A histidine in a loop of HPr, a phosphocarrier protein from Bacillota, marks one edge of the site addressed here by a 65-residue minibinder. All structures and binding outcomes below come from prediction, and none has been measured.

Target sequence: MVEKVFTVKNPTGLHARPATLLVQKASSFPCEITIVKGDKQVNAKSIMGIMSLGVRQGDEIKVVVNGENEDEALQAIGEILESEHE

Starting binder sequence: SKGMRLDALIDILEKYGDRFIHFPEFFNFIDKKLKEILQADEDDEFDEEEFMREAEEVVKRIENQ

Here is the predicted structure of the unmutated complex.
């Protein structure tokens, strides 16, 4: 199990496009991936979950990954969260 | 292609996602379509007009309740 806090740099936060791309990437991994913002946590493989967090540019969120390929998954999710494009 | 299918899904989310964030029926439809896109073979055809029609029907069903 690995975890890391990322600062969201995407200008739209985790709105429609970045949320879809994040879910697409998360779904390519067999591990369990959880996104945590404050008191809320959601499955990174759920678009409704991701969009419901209300994540904006500049927010800090924790990504918790448990399972096969967890290090690769954490890195890939982090790249999406900290990307200023897409 | 998967890129075109994802763009169509994203367009629907941009149009309706915030308004229906509390309506699981809408996002169950979206989750189903995303899974289909991610599981589709590269040769599968995508009917964007039918997808958009299905989405509008779901929206109408929710709005009439």
């Amino acid at each position: 199990m690995v975890e890391k806090v990322f600062t969201v740099k995407n200008p739209t936060g985790l709105h429609a496009r970045p949320a879809t791309l994040l879910v697409q990437k998360a779904s390519s991994f067999p591990c369990e991936i959880t996104i945590v913002k404050g008191d809320k946590q959601v499955n990174a493989k759920s678009i409704m979950g991701i969009m419901s967090l209300g994540v904006r540019q500049g927010d800090e969120i924790k990504v918790v990954v448990n399972g096969e390929n967890e290090d690769e998954a954490l890195q890939a999710i982090g790249e999406i969260l900290e990307s200023e494009h897409e | 292609s998967k890129g075109m299918r994802l763009d169509a899904l994203i367009d629907i989310l941009e149009k309706y996602g915030d308004r229906f964030i509390h309506f699981p029926e809408f996002f169950n439809f979206i989750d189903k379509k995303l899974k289909e896109i991610l599981q589709a073979d590269e040769d599968d055809e995508f009917d964007e007009e039918e997808f958009m029609r299905e989405a509008e029907e779901v929206v109408k069903r929710i709005e009439n309740q």

The target's histidine, His15, leads into a helix bearing Ala16, Arg17, Thr20, Val23, Gln24 and Ser27. Alongside, a loop carrying Lys45 and Ser46 leads into another helix, which presents Ile47, Met48, Gly49, Met51 and Ser52.

From the starting binder's first helix, Asp7 forms a salt bridge with target Arg17, Ile10 and Leu13 gather around target Ala16, and Asp18 hydrogen-bonds to target His15. Binder Ile21, in a loop, meets target Met51 and Ser52. The binder's second helix lays Phe27, Leu34 and Leu38 across a surface running from target Met48 to Gln24. Each round mutates the running best, initially this design.

In round 1, the binder is altered by Phe27Arg and Met52Arg, and its predicted grip on the target stays about as it was. Binder Phe27 lies against target Ile47, Met48 and Met51, whereas arginine keeps only Met48. Binder Ile21, Phe26 and Ile30 now also meet that methionine, which may offset the loss. Binder position 52, in the third helix, has no lasting target contact in either form. The starting design is retained.

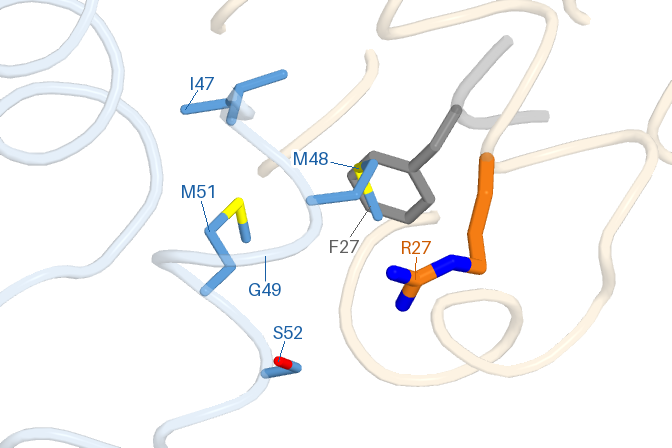
Phe27Arg beside target Ile47, Met48 and Met51, with the old side chain in gray, the new one in orange and target residues in blue. Throughout, dashed lines are the polar contacts of just the one model drawn; a bond that most other predictions lack is treated as absent in the text.

Round 2 gives a binder with Phe27Arg and Asp31Glu, a stronger predicted hit than the running best. Binder Arg27 again keeps only target Met48, joined there by binder Phe26 and Ile30. In the second helix, Asp31 only grazes target Ile47, but Glu31 rests against target Ser46 and Met48 and hydrogen-bonds to Ser46 and the backbone of Ile47 and Met48. Backbone amides at the start of a helix are natural partners for a carboxylate, and the longer side chain plausibly reaches them more easily. Since Phe27Arg brings no gain in its earlier pairing, Asp31Glu is the likelier cause. Both mutations are carried forward.

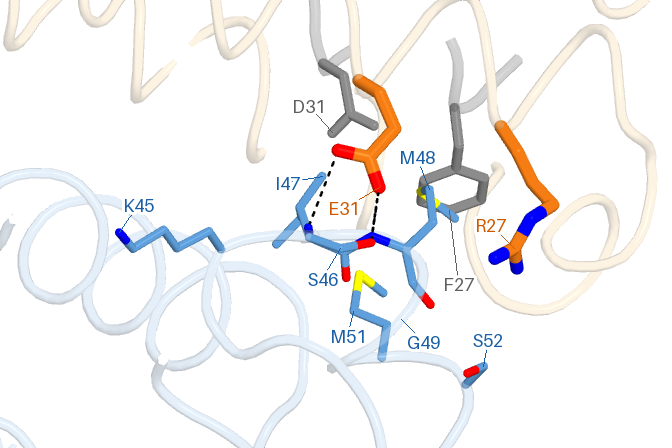
Asp31Glu and Phe27Arg along the target segment from Lys45 to Ser52.

In round 3, the model says that Arg27Tyr with Leu34Glu greatly weakens the interface. Tyrosine preserves the contact with target Met48. Binder Leu34 sits against target Val23 and Ile47, whereas glutamate leaves Val23 for Ser46 and bonds to the Ile47 backbone. Binder Glu31 loses that same bond and its packing against target Ser46, and binder Leu13 parts from target Ile47. The two carboxylates may be competing for one site while a hydrophobic patch goes uncovered. Neither mutation is kept.

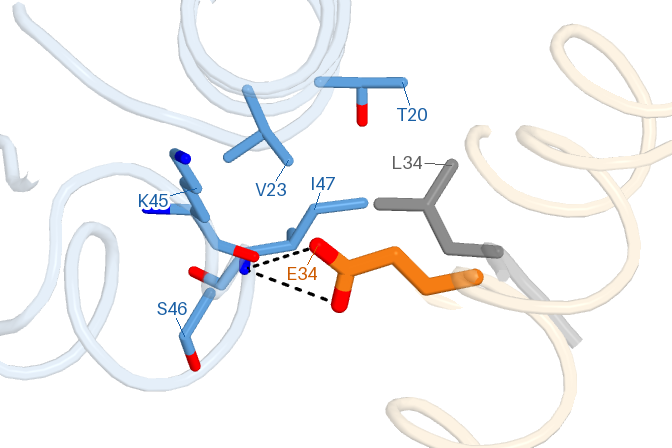
Leu34Glu near target Val23, Ser46 and Ile47.

For round 4, consider Leu13Ile and Glu31Asp. Relative to the running best, predicted affinity is sharply lowered. Isoleucine retains the leucine's target partners, Ala16, Ile47 and Met51. Aspartate here keeps the glutamate's hydrogen bonds but no longer lies against target Met48, and binder Ile10 loses target Thr20. A shorter acid and a β-branched helix residue could each strain the fit, but their effects are not separated. The pair is discarded.

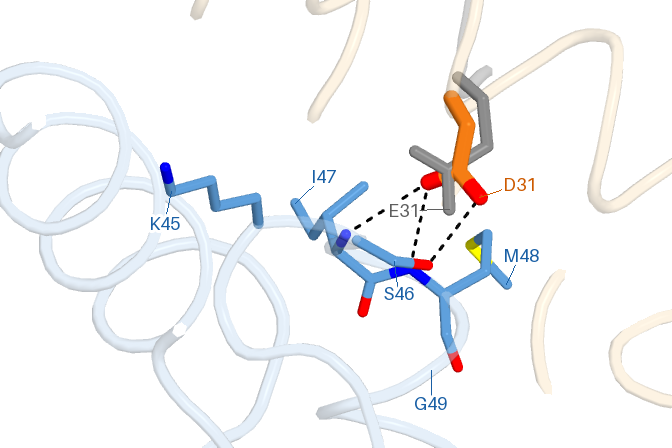
Glu31Asp beside target Ser46, Ile47 and Met48.

It is through Ile10Met and Arg27Phe that the binder is modified in round 5, and its computed affinity falls. Binder position 10 keeps target Arg17 and Thr20 but trades Ala16 for Leu21. The restored phenylalanine regains target Ile47 and Met51, while binder Glu14 and Pro24 pick up target Arg17 and Met48, respectively. However, binder Phe26 and Ile30 release target Met48, and binder Leu13 releases target Met51. The new contacts apparently do not repay the old ones, and the running best stands.

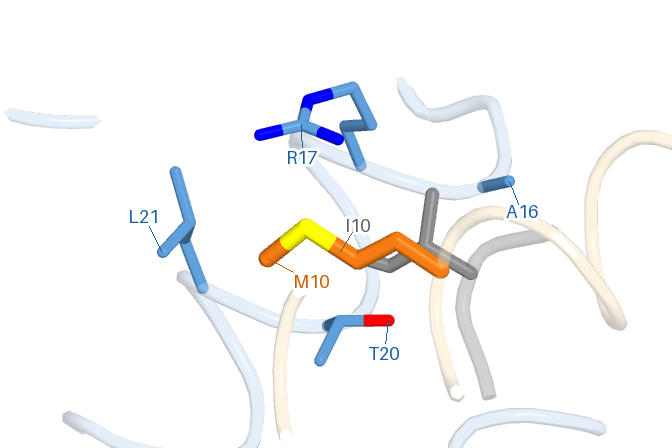
Ile10Met among target Ala16, Arg17, Thr20 and Leu21.

If we introduce Glu14Tyr and Arg27Val in round 6, what we see is looser predicted binding. Glu14, in the binder's first helix, only brushes target His15 and Ala16, whereas tyrosine settles against both. Valine maintains the contact with target Met48. These contacts do not explain the decline, although valine's low helix propensity could contribute. Both mutations are dropped.

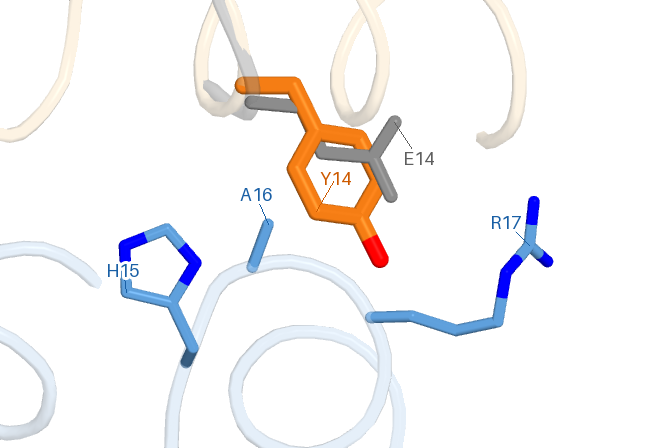
Glu14Tyr next to target His15, Ala16 and Arg17.

In round 7, the binder is altered by Asp7Pro and Leu13Gly, and its modelled grip is greatly loosened. The original residues supply the salt bridge to target Arg17 and nonpolar contact with target Ala16, Ile47 and Met51. The variant cannot be placed reliably, so its contacts are unknown. Proline has no charge, glycine has no side chain, and both tend to destabilize helices, so either could be responsible. Neither is adopted.

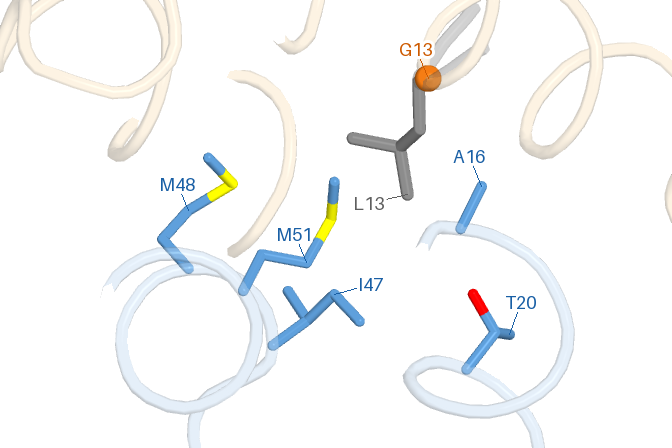
Leu13Gly, with the variant laid onto the earlier design's pose, near target Ala16, Ile47 and Met51.

Round 8 gives a binder with Asp18Leu and Leu38Thr, a far weaker predicted hit than the running best. Binder Asp18 hydrogen-bonds to target His15, whereas leucine, which has no polar side-chain group, finds no stable partner. At binder position 38, threonine replaces packing against target Gln24 with a hydrogen bond to it. Both edges of the interface change together, so the loss cannot be assigned to one. The variant is set aside.

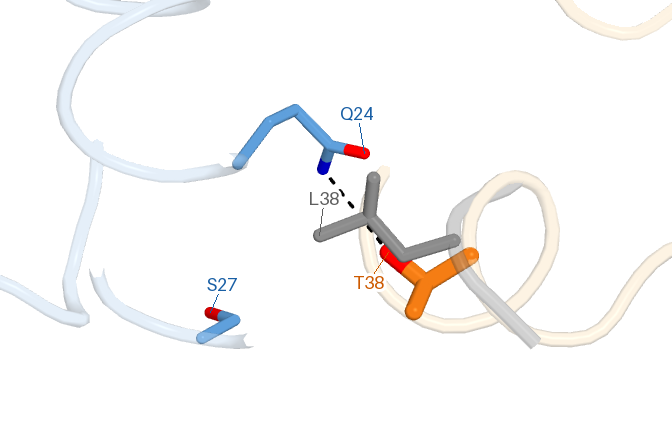
Leu38Thr beside target Gln24 and Ser27.

In round 9, the model says that Ile21Ser with Glu31Asn severely weakens the interface. Serine gives up the binder loop's contacts with target Met51 and Ser52 and only skims Met48. Asparagine, shorter than glutamate and uncharged, loses the hydrogen bonds to target Ser46 and the adjoining backbone, scarcely reaching Ile47 and Met48. The nonpolar and polar losses may both matter, and the running best is unchanged.

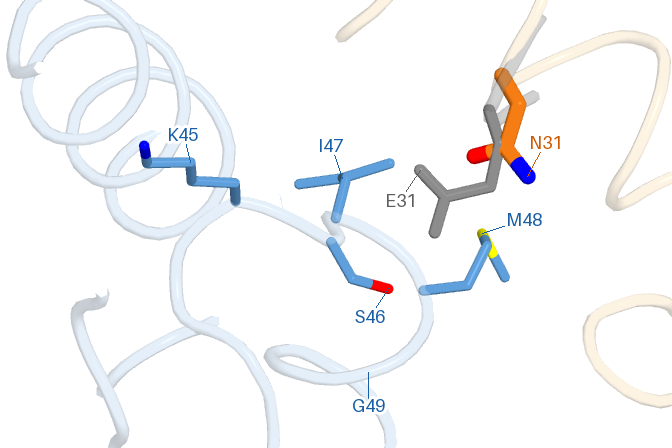
Glu31Asn facing target Ser46, Ile47 and Met48.

For round 10, consider Leu13Ile and Leu38Gln. Expected affinity is lowered far below that of the running best. Isoleucine again keeps target Ala16, Ile47 and Met51. Glutamine exchanges the leucine's packing against target Gln24 for glancing contact with Val23, Gln24 and Ser27. Both polar replacements at binder position 38 thus accompany large losses, but so do both appearances of Leu13Ile, whose shape may fit poorly despite unchanged partners. Neither mutation is retained.

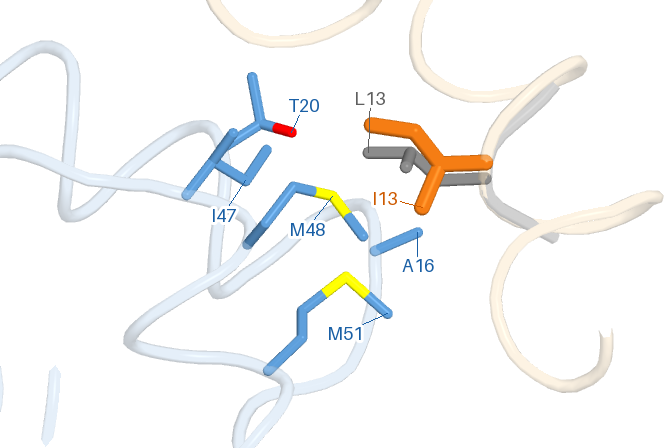
Leu13Ile among target Ala16, Ile47 and Met51.

It is through Ile21Tyr and Glu31Trp that the binder is modified in round 11, and its predicted affinity falls steeply. Beforehand, the isoleucine meets target Met51 and Ser52, and the glutamate bonds to target Ser46 and the neighboring backbone. Afterward, no dependable arrangement of the complex emerges. Tryptophan cannot accept hydrogen bonds as a carboxylate does, and either aromatic side chain may be too bulky. The pair is discarded.

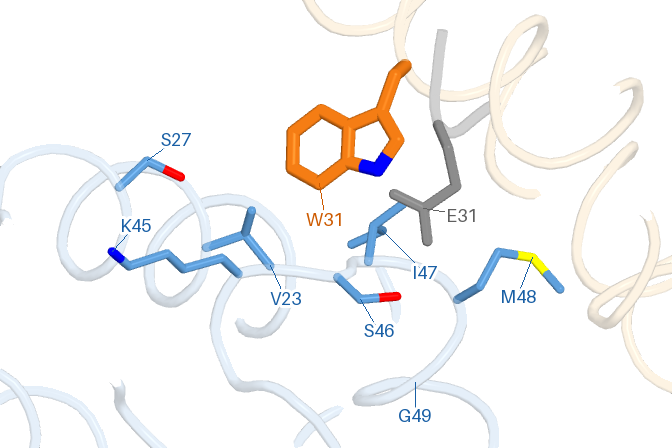
Glu31Trp with target Val23, Ser27 and the segment from Lys45 to Gly49.

If we introduce Arg27Gln and Leu34Phe in round 12, the computed result is looser binding. Glutamine still meets target Met48. Phenylalanine keeps the leucine's contacts with target Val23 and Ile47 and extends to Gln24, which binder Leu38 then loses. The larger ring may displace its neighbor instead of adding useful surface, though removing the arginine could also cost something. The running best remains in place.

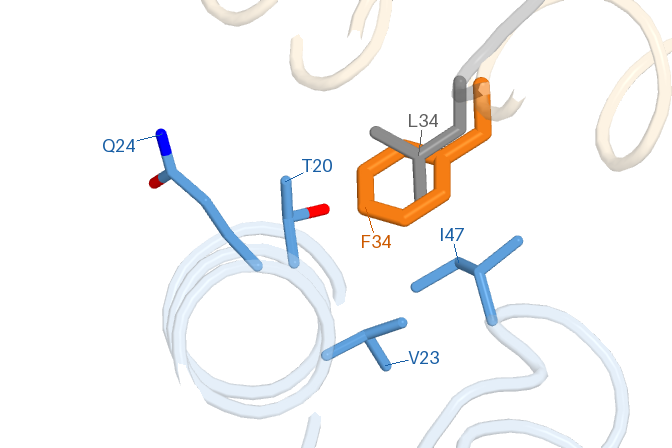
Leu34Phe near target Val23, Gln24 and Ile47.

In round 13, the binder is altered by Leu13Gln and Glu14Asp, and its predicted grip becomes much looser. The leucine occupies a nonpolar surface formed by target Ala16, Ile47 and Met51, while the glutamate hardly reaches target His15 and Ala16. The variant's placement is too uncertain for new contacts to be read. A polar amide on that nonpolar surface is a plausible liability, and neither mutation goes forward.

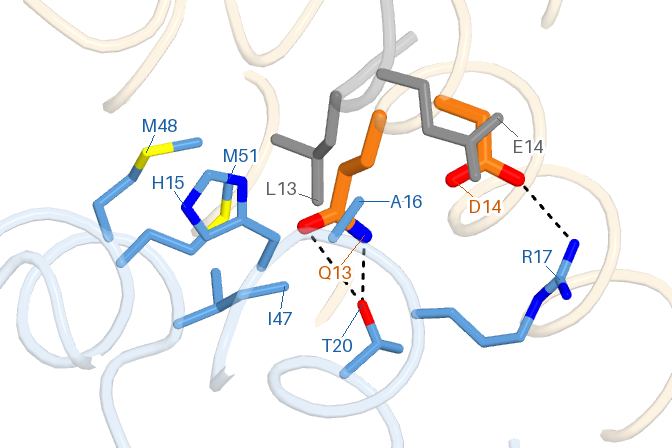
Leu13Gln and Glu14Asp with target His15, Ala16, Ile47 and Met51.

Round 14 gives a binder with Lys2Met and Ile30Met, a stronger predicted hit than the running best. Binder position 2, in the first helix, only grazes target Gln24 before and after. Position 30, in the second helix, lies against target Met48 in both forms, and binder Leu13 loses target Met51. A flexible methionine might fit against target Met48 more comfortably, but the contacts neither account for the gain nor single out a mutation. Both enter the new running best.

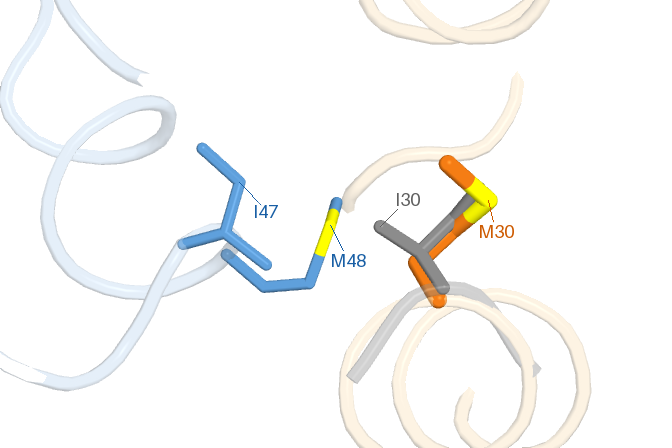
Ile30Met beside target Ile47 and Met48.

In round 15, the model says that Glu14Asp with Ile21Val leaves the interface about as strong as before. Binder Glu14 rests on target Ala16 in the running best, and the shorter aspartate only brushes Ala16 and His15. Valine preserves the isoleucine's contacts with target Met48, Met51 and Ser52, suggesting that a smaller branched hydrophobe suffices in this loop. The running best is kept.

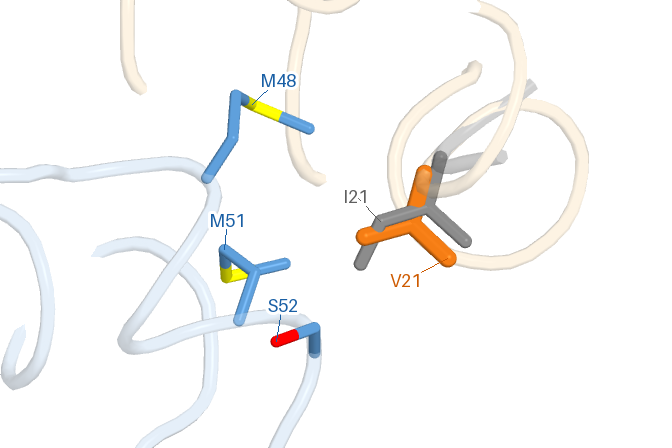
Ile21Val near target Met48, Met51 and Ser52.

For round 16, consider Gly3Arg and Asp47Ser. Predicted affinity is neither appreciably raised nor lowered. Binder positions 3, in the first helix, and 47, in a loop, have no persistent target contact before or after. Binder Leu6 gains a contact with target Gln24 without evident benefit, and the mutations are not adopted.

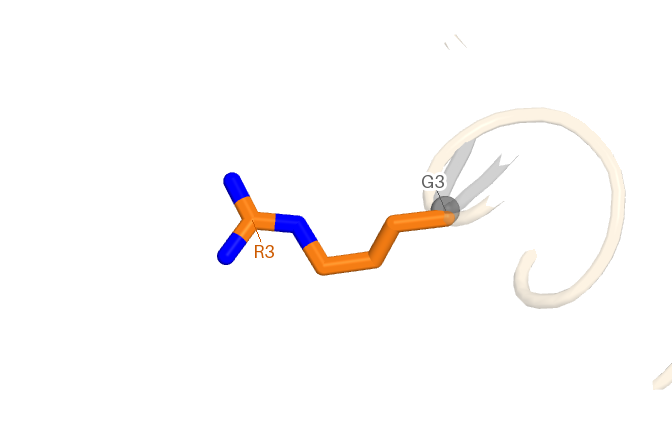
Gly3Arg, with no target residue close enough to be drawn.

It is through Gly3Arg and Glu14Asp that the binder is modified in round 17, and its computed affinity holds about steady. Binder position 3 remains unengaged, and aspartate again relaxes the contact with target Ala16. Glu14Asp is now tolerated in two pairings, which points to Leu13Gln as the main liability in round 13, albeit on a slightly different background. The running best stands.

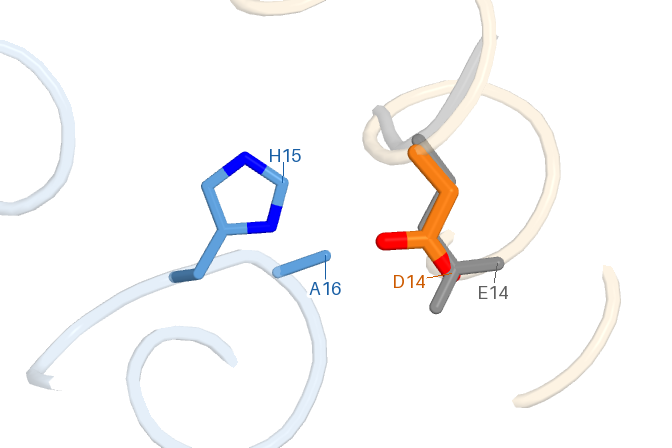
Glu14Asp beside target His15 and Ala16.

If we introduce Gly3Arg and Asp41Ser in round 18, what we see is essentially steady predicted binding. Neither binder position 3 nor loop position 41 consistently touches the target with either side chain, which probably explains why the shift in charge matters so little. Neither mutation is kept.

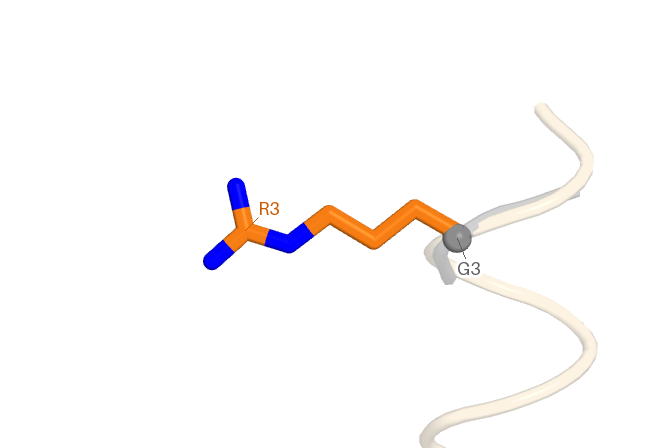
Gly3Arg on the binder, with no target residue within drawing range.

The overall best is the design from round 14, which carries Lys2Met, Phe27Arg, Ile30Met and Asp31Glu. It is predicted to bind far better than the starting design, and its interface is modelled with confidence.

Final binder sequence: SMGMRLDALIDILEKYGDRFIHFPEFRNFMEKKLKEILQADEDDEFDEEEFMREAEEVVKRIENQ

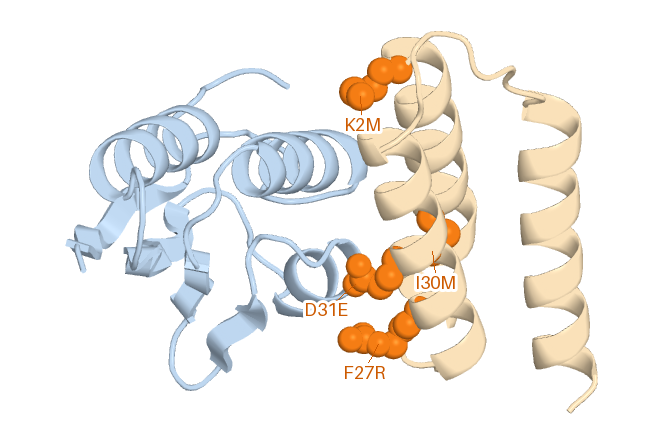
The whole final complex, with the target in pale blue, the binder in pale orange and side chains that differ from the start as orange spheres.

Against this target, the predictions favor a precisely placed acid beside a broad nonpolar surface. Glutamate at binder position 31 supplies the acid, bonding to target Ser46 and the backbone of Ile47 and Met48. Binder Phe26, Arg27 and Met30 surround target Met48, together with isoleucine or valine at position 21, which also covers target Met51 and Ser52. Leucines at binder positions 13 and 34 flank target Ile47 and reach Ala16 and Val23, respectively. Along the target's other helix, binder Ile10 meets target Ala16, Arg17 and Thr20, binder Leu38 meets target Gln24, and binder Asp7 pairs with target Arg17. The initial bond from binder Asp18 to target His15 is not among the final contacts, so its importance is uncertain.

The predictions disfavor variants that shorten, neutralize or enlarge binder Glu31, replace Leu13 even with isoleucine, put an acid or an aromatic ring at position 34, make position 38 polar, or bring helix breakers into positions 7 and 13. Every variant that replaces binder Arg27 also fares worse. Because mutations come in pairs, these single-position preferences remain inferences. The substitutions tried at binder positions 3, 41, 47 and 52, which lack lasting target contact, come with little change in predicted binding.